Engineer: This site on RefZ, a Bacillus DNA-binding protein, mixes hydrophobic helix surfaces with charged side chains and a polar loop. How does an 84-residue minibinder cover the former while satisfying the latter?

The target sequence: MKEESWVMGVKKNRYKNNTKNEIIEAALLLFHANGYDGTSIRDIAAKAQTNPANIAYYFKNKAGLLEYCFIHYLEGYIRIIEAELDYLESGSAAPDQCLLSIMAGLLDFQNEHLLAARFVTREMSLDTTLNREVLTTYMAKESYYLRYVIERGISEGRLQKVHIPTFILQIKGLLNAPVFNVQYASELLYIPANDPYFQEQYKDQCIQLVSSFIQQKKLMPIL

The starting binder: MVERATNGDLEAEATLEGSRLTVRVEMNGQEDELAYEVPEDQLESLTKKFRFLMKDAEGKLPYAEVTVEANKNGLRIDPELRRF

Co-folded model of the target and the binder:
Amino acid sequence: MKEESWVMGVKKNRYKNNTKNEIIEAALLLFHANGYDGTSIRDIAAKAQTNPANIAYYFKNKAGLLEYCFIHYLEGYIRIIEAELDYLESGSAAPDQCLLSIMAGLLDFQNEHLLAARFVTREMSLDTTLNREVLTTYMAKESYYLRYVIERGISEGRLQKVHIPTFILQIKGLLNAPVFNVQYASELLYIPANDPYFQEQYKDQCIQLVSSFIQQKKLMPIL
Amino acid sequence: MVERATNGDLEAEATLEGSRLTVRVEMNGQEDELAYEVPEDQLESLTKKFRFLMKDAEGKLPYAEVTVEANKNGLRIDPELRRF
């Protein structure tokens, strides 16, 4: 059954966006639960309360739908980083504030899109050819942006000198942990991944941890 | 032109000299400053947000966000302490 969206007395002029998003959400749920190979277009259509023809219209086939799921999430992810870089590039923020804002914004984005974040993070961790070209493209953008902010921060004296590749890997580890370790957190630590209190506590501690690390001064003021 | 404003412990000051806008913050003995060259076509109509990393005594790391409005008649600023 296809539901036409009516909000606040005005028919949405974004015809087809609600249907497209419902298909994406259904696809993510089924791909996560049953795997890509274990999910059919008919399964997705049924879950999204639509028909296979609508899926073919928007995405051509299952592979196209999967690719779109990756691109849609990753474009939003990169847009968070680029928005914070705009502050840095305009002189409206320093590199240390920019880096912390990137981390906070990405944690918030992952929490707002938890199912997609879990799916994409799992796919990036596997030795698989599924959408590798797409993943590599966005990972290269992310690594470039992070390196740029960190290098500039070191140059401006806002960050201590660090081994940059290692630090980027540590940042990625902090970002990935809550979406990659959901069962560990819920079953052993008693912290559900979708709990807003946990999400805020994790973000606060990540910000605190990274801030303390980047602001470490070598003792022995050498004046 | 100079304008000052306060929000709790957060103090902010903006100075516009020609096209150079300087925004300074101070809180709990911490201070920071950013400078921005205002494009000529914005000197009579600018709204811009500046962000500063701040440390507080309560263990969370806020940032200061100072909204600056500038026009030919003066500066207005609105400092706000925000959480990441």

Analyst: All structures and binding outcomes here are computed, not measured. Each candidate is compared with the reference, the best design so far.

Engineer: What does Leu61Pro/Asn71Thr/Asn73Asp do to the binder?

Analyst: It ranks better and becomes the reference. In strand 6, Leu61 lies against target Ile207 and Gln208, while proline keeps only Ile207. The other replacements sit in a loop without lasting target contact, so the contacts don't explain the gain.

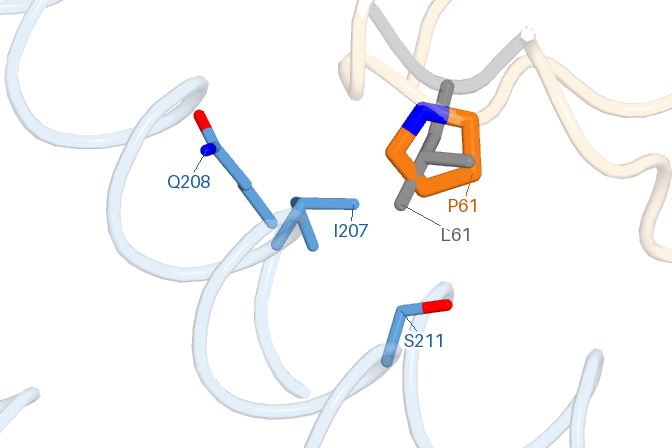
Leu61Pro near target Ile207, Gln208 and Ser211, with the old side chain gray, the new one orange and target residues blue. Here and below, any dashes link polar atoms that lie close in one sampled model; some don't hold up in repeat predictions, and the text doesn't count them.

Engineer: And Phe52His, in strand 5?

Analyst: It is strongly disfavored by the calculation, with no reliable bound arrangement. Phe52 only grazes target Gln97, so the more polar histidine may disturb the binder's own packing.

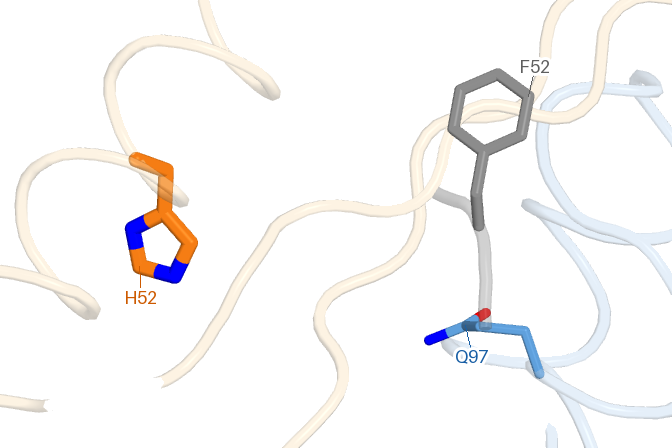
Phe52His, overlaid on the reference pose, near target Gln97.

Engineer: What about Leu34Gly/Leu53Tyr/Glu65Ile, across strands 4, 5 and 6?

Analyst: Predicted binding is greatly reduced, and the binder's placement becomes uncertain. Leu34 rests on target Ser92 and Ala93, Leu53 on Asp96, Gln97 and Leu100, and Glu65 just brushes Tyr87. Glycine removes a side chain and tyrosine adds bulk; either could spoil the fit.

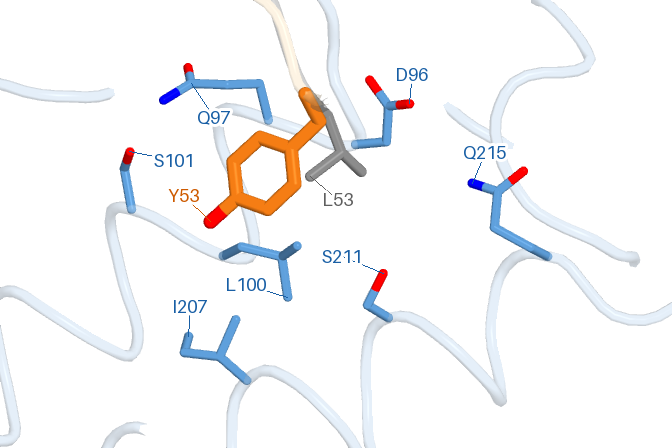
Leu53Tyr, overlaid on the reference pose, near target Asp96, Gln97 and Leu100.

Engineer: Lys48Glu/Phe50Tyr/Arg51Met, all in strand 5?

Analyst: It ranks far worse, with no dependable pose. In the reference, Lys48 hydrogen-bonds to target Ser92 and Phe50 leans on it. Arg51 forms a salt bridge with target Glu84, hydrogen-bonds to Tyr87, lies along Tyr87 and Gln97, and pairs backbones with Ser92. Methionine cannot supply that charge, though it isn't the only suspect.

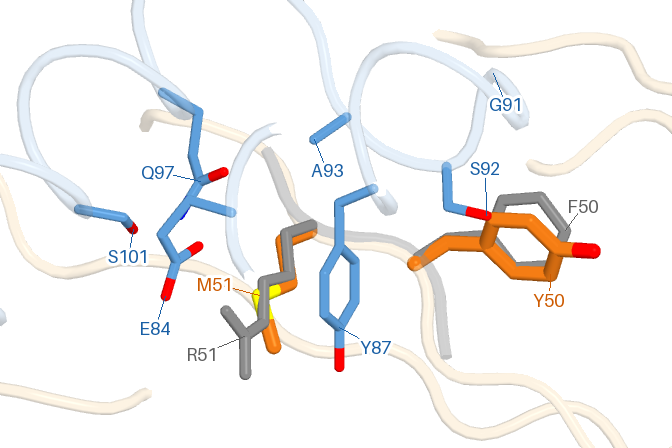
Arg51Met and Phe50Tyr, overlaid on the reference pose, near target Glu84, Tyr87 and Ser92.

Engineer: How does Arg51Gln/Pro61Ile/Tyr63Met fare?

Analyst: It is expected to be a weaker binder. Gln51 keeps the packing and backbone pairing but loses the bonds to target Glu84 and Tyr87, plausibly the main cost. Ile61 still meets Ile207, and Met63, like the tyrosine, hardly reaches the target. New contacts, including a salt bridge from binder Arg83 to target Glu200, don't compensate.

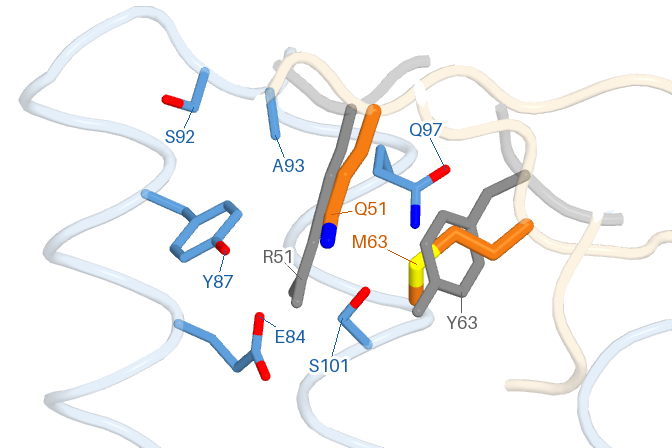
Arg51Gln and Tyr63Met near target Glu84, Tyr87, Gln97 and Ser101.

Engineer: Tyr63Arg alone, in strand 6?

Analyst: Predicted binding is essentially unchanged, so the reference stays. Arginine lies more fully against target Gln97 than tyrosine does, without evident benefit.

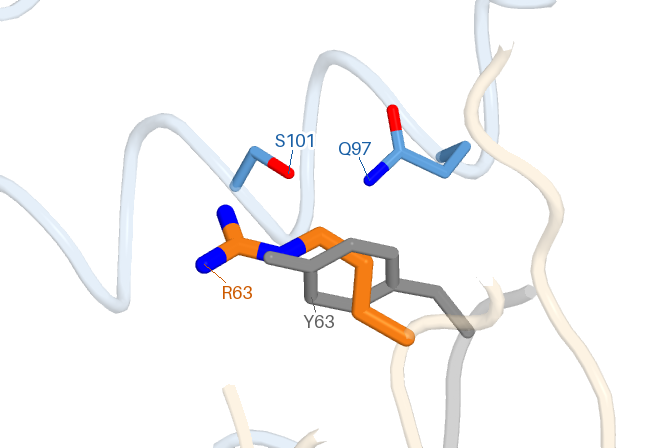
Tyr63Arg near target Gln97 and Ser101.

Engineer: Phe50Ala/Arg51Asp/Arg83Lys?

Analyst: This candidate ranks far worse and has no trustworthy pose. Alanine removes the ring beside target Ser92, and aspartate would bring negative charge toward Glu84. Loop residue Arg83 only skims target Asp204, so its conservative replacement seems less important.

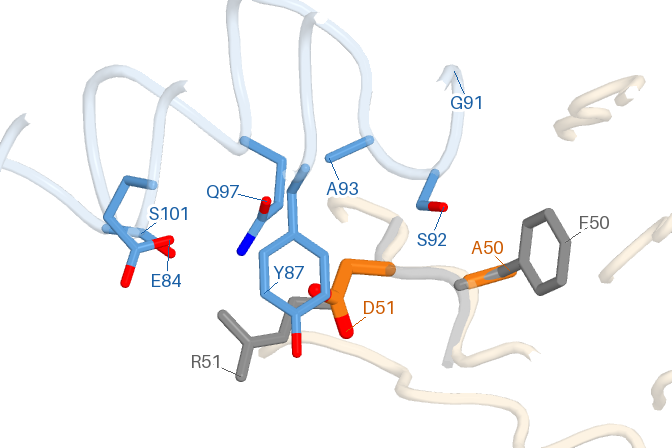
Arg51Asp and Phe50Ala, overlaid on the reference pose, near target Glu84, Tyr87 and Ser92.

Engineer: What happens with Arg51Met/Glu65Pro/Arg83Gln?

Analyst: It is predicted to destabilize the complex greatly. Met51 preserves the packing and backbone pairing, but not the bonds to target Glu84 and Tyr87. Positions 65 and 83 lose their faint contacts, and proline may distort strand 6. Binder Lys55 gains a hydrogen bond to target Gln215, to no avail.

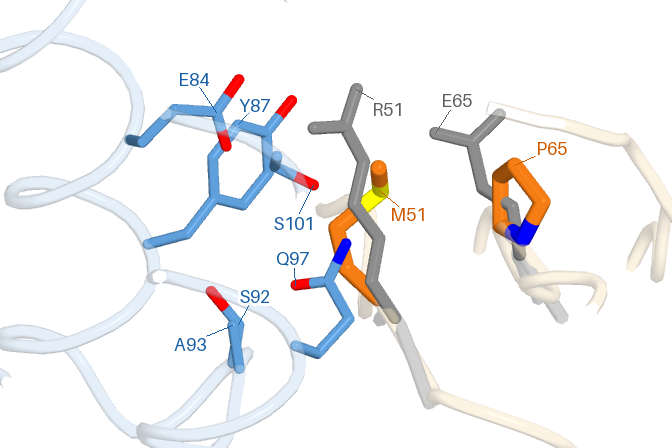
Arg51Met and Glu65Pro near target Glu84, Tyr87 and Gln97.

Engineer: And Glu33His/Arg51Glu/Arg83Asp?

Analyst: The calculation strongly disfavors it and cannot place it reliably. Glu33, in strand 4, only borders target Arg158. The other replacements reverse charges near target Glu84 and Asp204, suggesting repulsion.

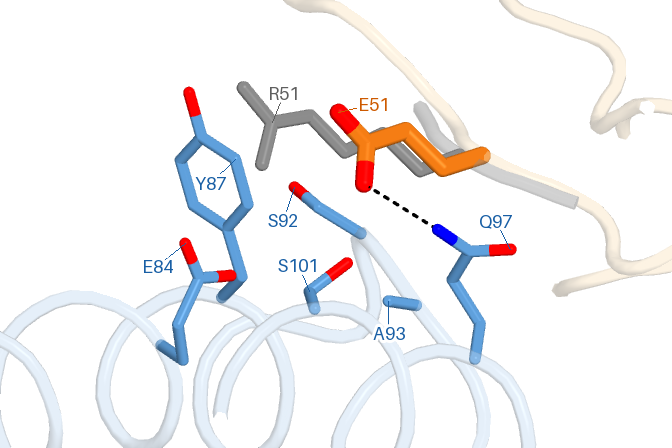
Arg51Glu, overlaid on the reference pose, near target Glu84 and Tyr87.

Engineer: Phe50Leu/Phe52His/Phe84Tyr?

Analyst: It ranks far worse, without a credible pose. The binder's terminal Phe84 nestles among target Leu100, Ser101, Ala104 and Ile207, its backbone hydrogen-bonding to Lys203. A hydroxyl might fit poorly there, but Phe52His alone is already very costly, so neither Tyr84 nor Leu50 can be judged.

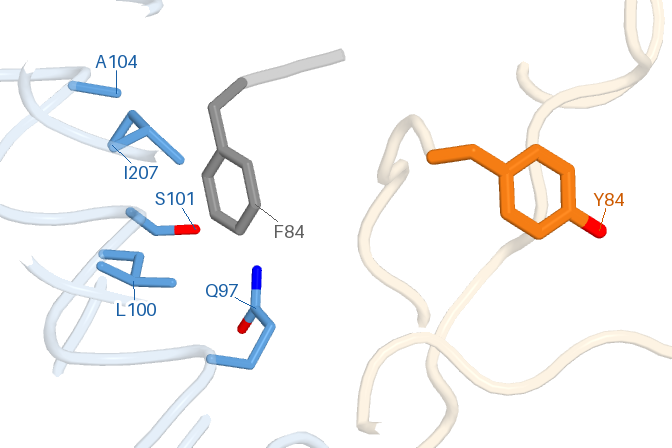
Phe84Tyr, overlaid on the reference pose, near target Leu100, Ala104 and Ile207.

Engineer: What about Lys49Pro, in strand 5?

Analyst: Predicted binding is improved, and this becomes the reference. Lys49 has only glancing contact with target Tyr87 and Ser92, whereas Pro49 makes a backbone hydrogen bond to Ser92. Binder Lys48 gains one to the Ser90 backbone and Pro61 reaches Gln208, although Leu34 and Phe50 ease off Ser92. Proline's rigidity may hold the strand in a suitable shape.

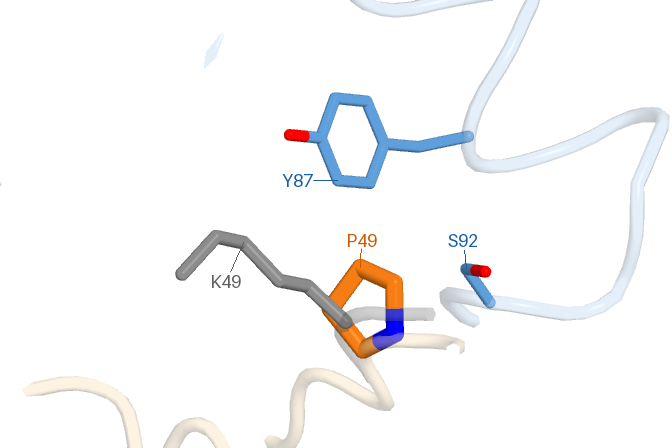
Lys49Pro near target Tyr87 and Ser92.

Engineer: Met54Leu/Lys55Thr/Pro62Val, in strands 5 and 6?

Analyst: It is expected to be a stronger binder and takes over as the reference. Lys55's hydrogen bond to target Gln215 disappears, and none of the new residues holds a target contact. The interface doesn't explain this, though threonine and valine generally suit strands.

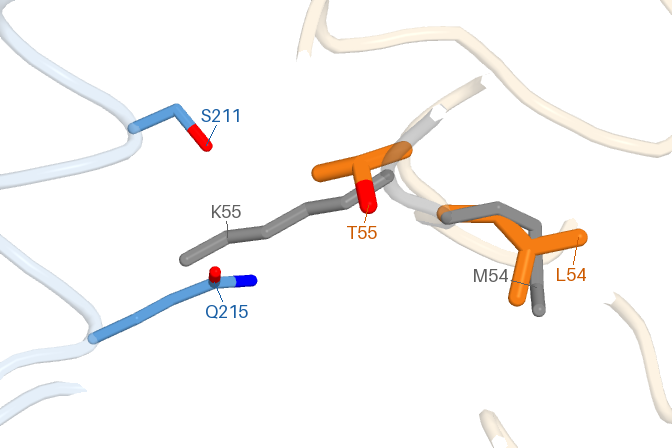
Lys55Thr and Met54Leu near target Ser211 and Gln215.

Engineer: How about Tyr63Glu?

Analyst: It ranks about the same and isn't kept. Tyrosine's packing against target Gln97 gives way to hydrogen bonds with Gln97 and Ser101, while binder Phe84 trades contact with Ala104 for Gln97. Those bonds may merely replace ones to water.

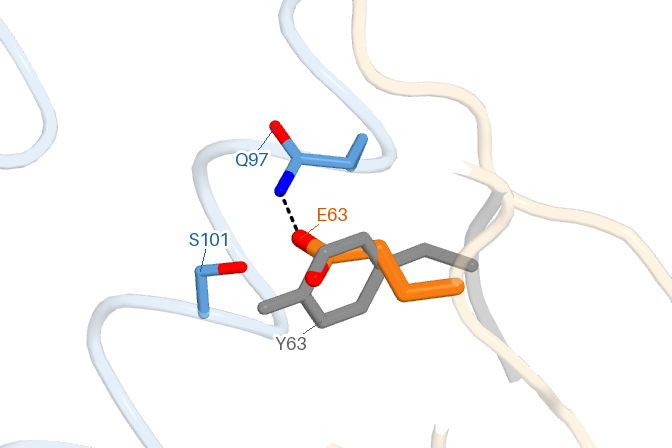
Tyr63Glu near target Gln97 and Ser101.

Engineer: Pro49Ala/Lys60Arg/Tyr63Trp?

Analyst: Predicted binding is sharply reduced. Ala49 keeps the bond to target Ser92 but lacks the contact proline makes with Tyr87 in this reference. In strand 6, Arg60 loses lysine's salt bridge to target Asp204 despite the same charge, and Trp63 scarcely meets Gln97. Any of these could contribute.

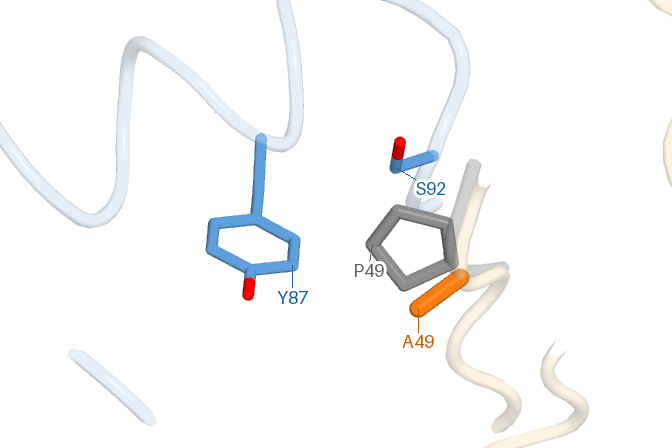
Pro49Ala near target Tyr87 and Ser92.

Engineer: And Pro49Lys/Phe50Tyr/Pro61Leu?

Analyst: It is strongly disfavored by the calculation. Lys49 also bonds to target Ser92 without covering Tyr87. Tyr50 sits closer against Ser92, Leu61 matches proline's current contacts with Ile207, Gln208 and Ser211, and binder Lys60 loses its packing against Asp204. With contacts so similar, lost proline rigidity may matter.

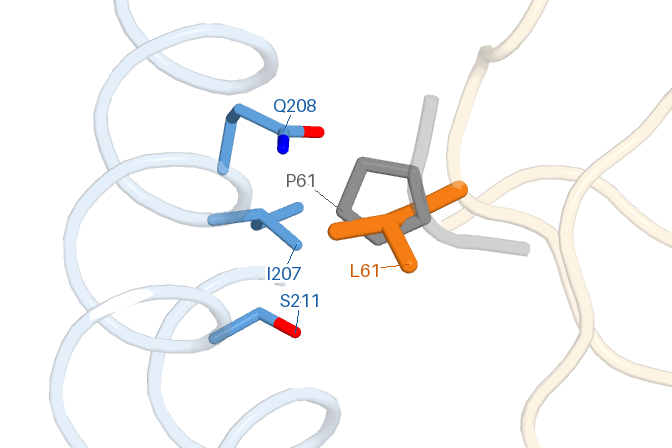
Pro61Leu near target Ile207, Gln208 and Ser211.

Engineer: What does Asp32Asn/Leu34Asn/Leu53Arg do?

Analyst: It is predicted to destabilize the complex considerably. In strand 4, Asp32's salt bridge with target Arg158 becomes a neutral hydrogen bond, and position 34 swaps packing on Ala93 for a bond to the Gly91 backbone. Arg53 gains a salt bridge to Asp96 and a hydrogen bond to Ser211 but leaves Gln97. The new polar contacts apparently don't repay what is lost.

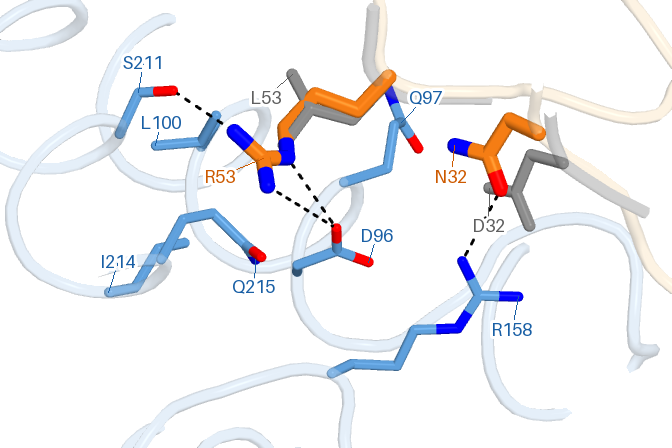
Leu53Arg and Asp32Asn near target Asp96, Leu100, Arg158 and Ser211.

Engineer: Phe52Met?

Analyst: Predicted binding is about unchanged, and the reference stands. Either residue only grazes target Gln97. Nearby contacts shuffle, with binder Lys48 losing a hydrogen bond to Ser90 and Leu34 reaching Ala94. Set beside histidine, this suggests position 52 needs hydrophobicity rather than a ring.

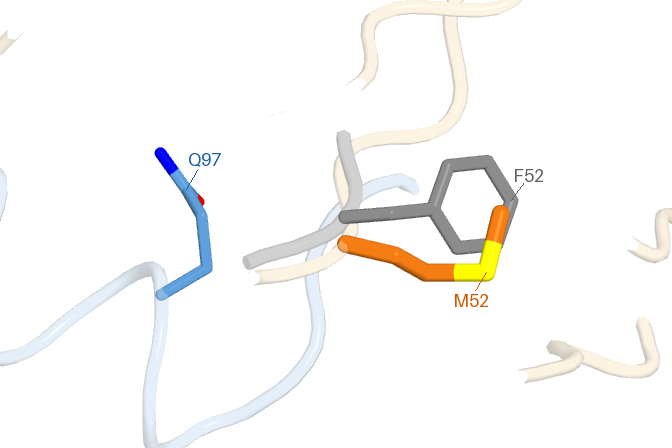
Phe52Met near target Gln97.

Engineer: Which design comes out best overall?

Analyst: The one carrying Lys49Pro/Met54Leu/Lys55Thr/Leu61Pro/Pro62Val/Asn71Thr/Asn73Asp. It ranks far better than the start, with a confidently predicted interface.

Its sequence: MVERATNGDLEAEATLEGSRLTVRVEMNGQEDELAYEVPEDQLESLTKPFRFLLTDAEGKPVYAEVTVEATKDGLRIDPELRRF

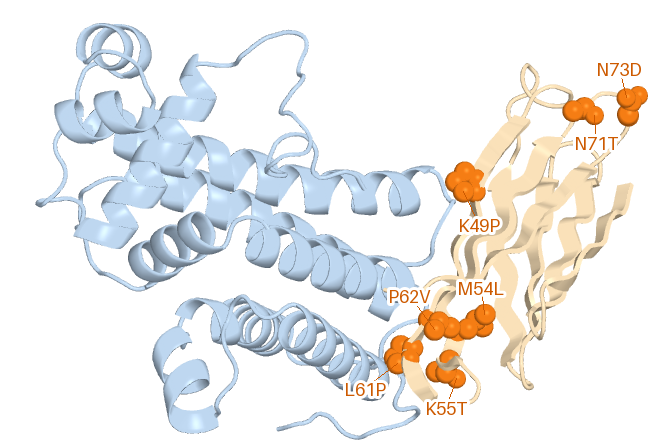
The final complex, with the target pale blue, the binder pale orange and side chains that differ from the start as orange spheres.

Engineer: So what does this target want from a binder?

Analyst: The predictions favor a strand anchored to the target loop at Ser90 and Ser92 through binder Lys48, Pro49 and the Arg51 backbone. Arg51's long, positive side chain suits target Glu84 and Tyr87; every candidate replacing it ranks worse, though always with other replacements. The favored design puts hydrophobic Leu34 on target Ala93, Leu53 and Phe84 around Leu100, and Pro61 on Ile207. Binder Asp32 and Lys60 complement the charges of target Arg158 and Asp204.

Position 63 tolerates tyrosine, arginine or glutamate, and position 52 phenylalanine or methionine. The predictions argue against histidine at 52 and, less conclusively, against neutral or acidic residues at 51, removing the prolines at 49 and 61, or trading the interface leucines for polar side chains.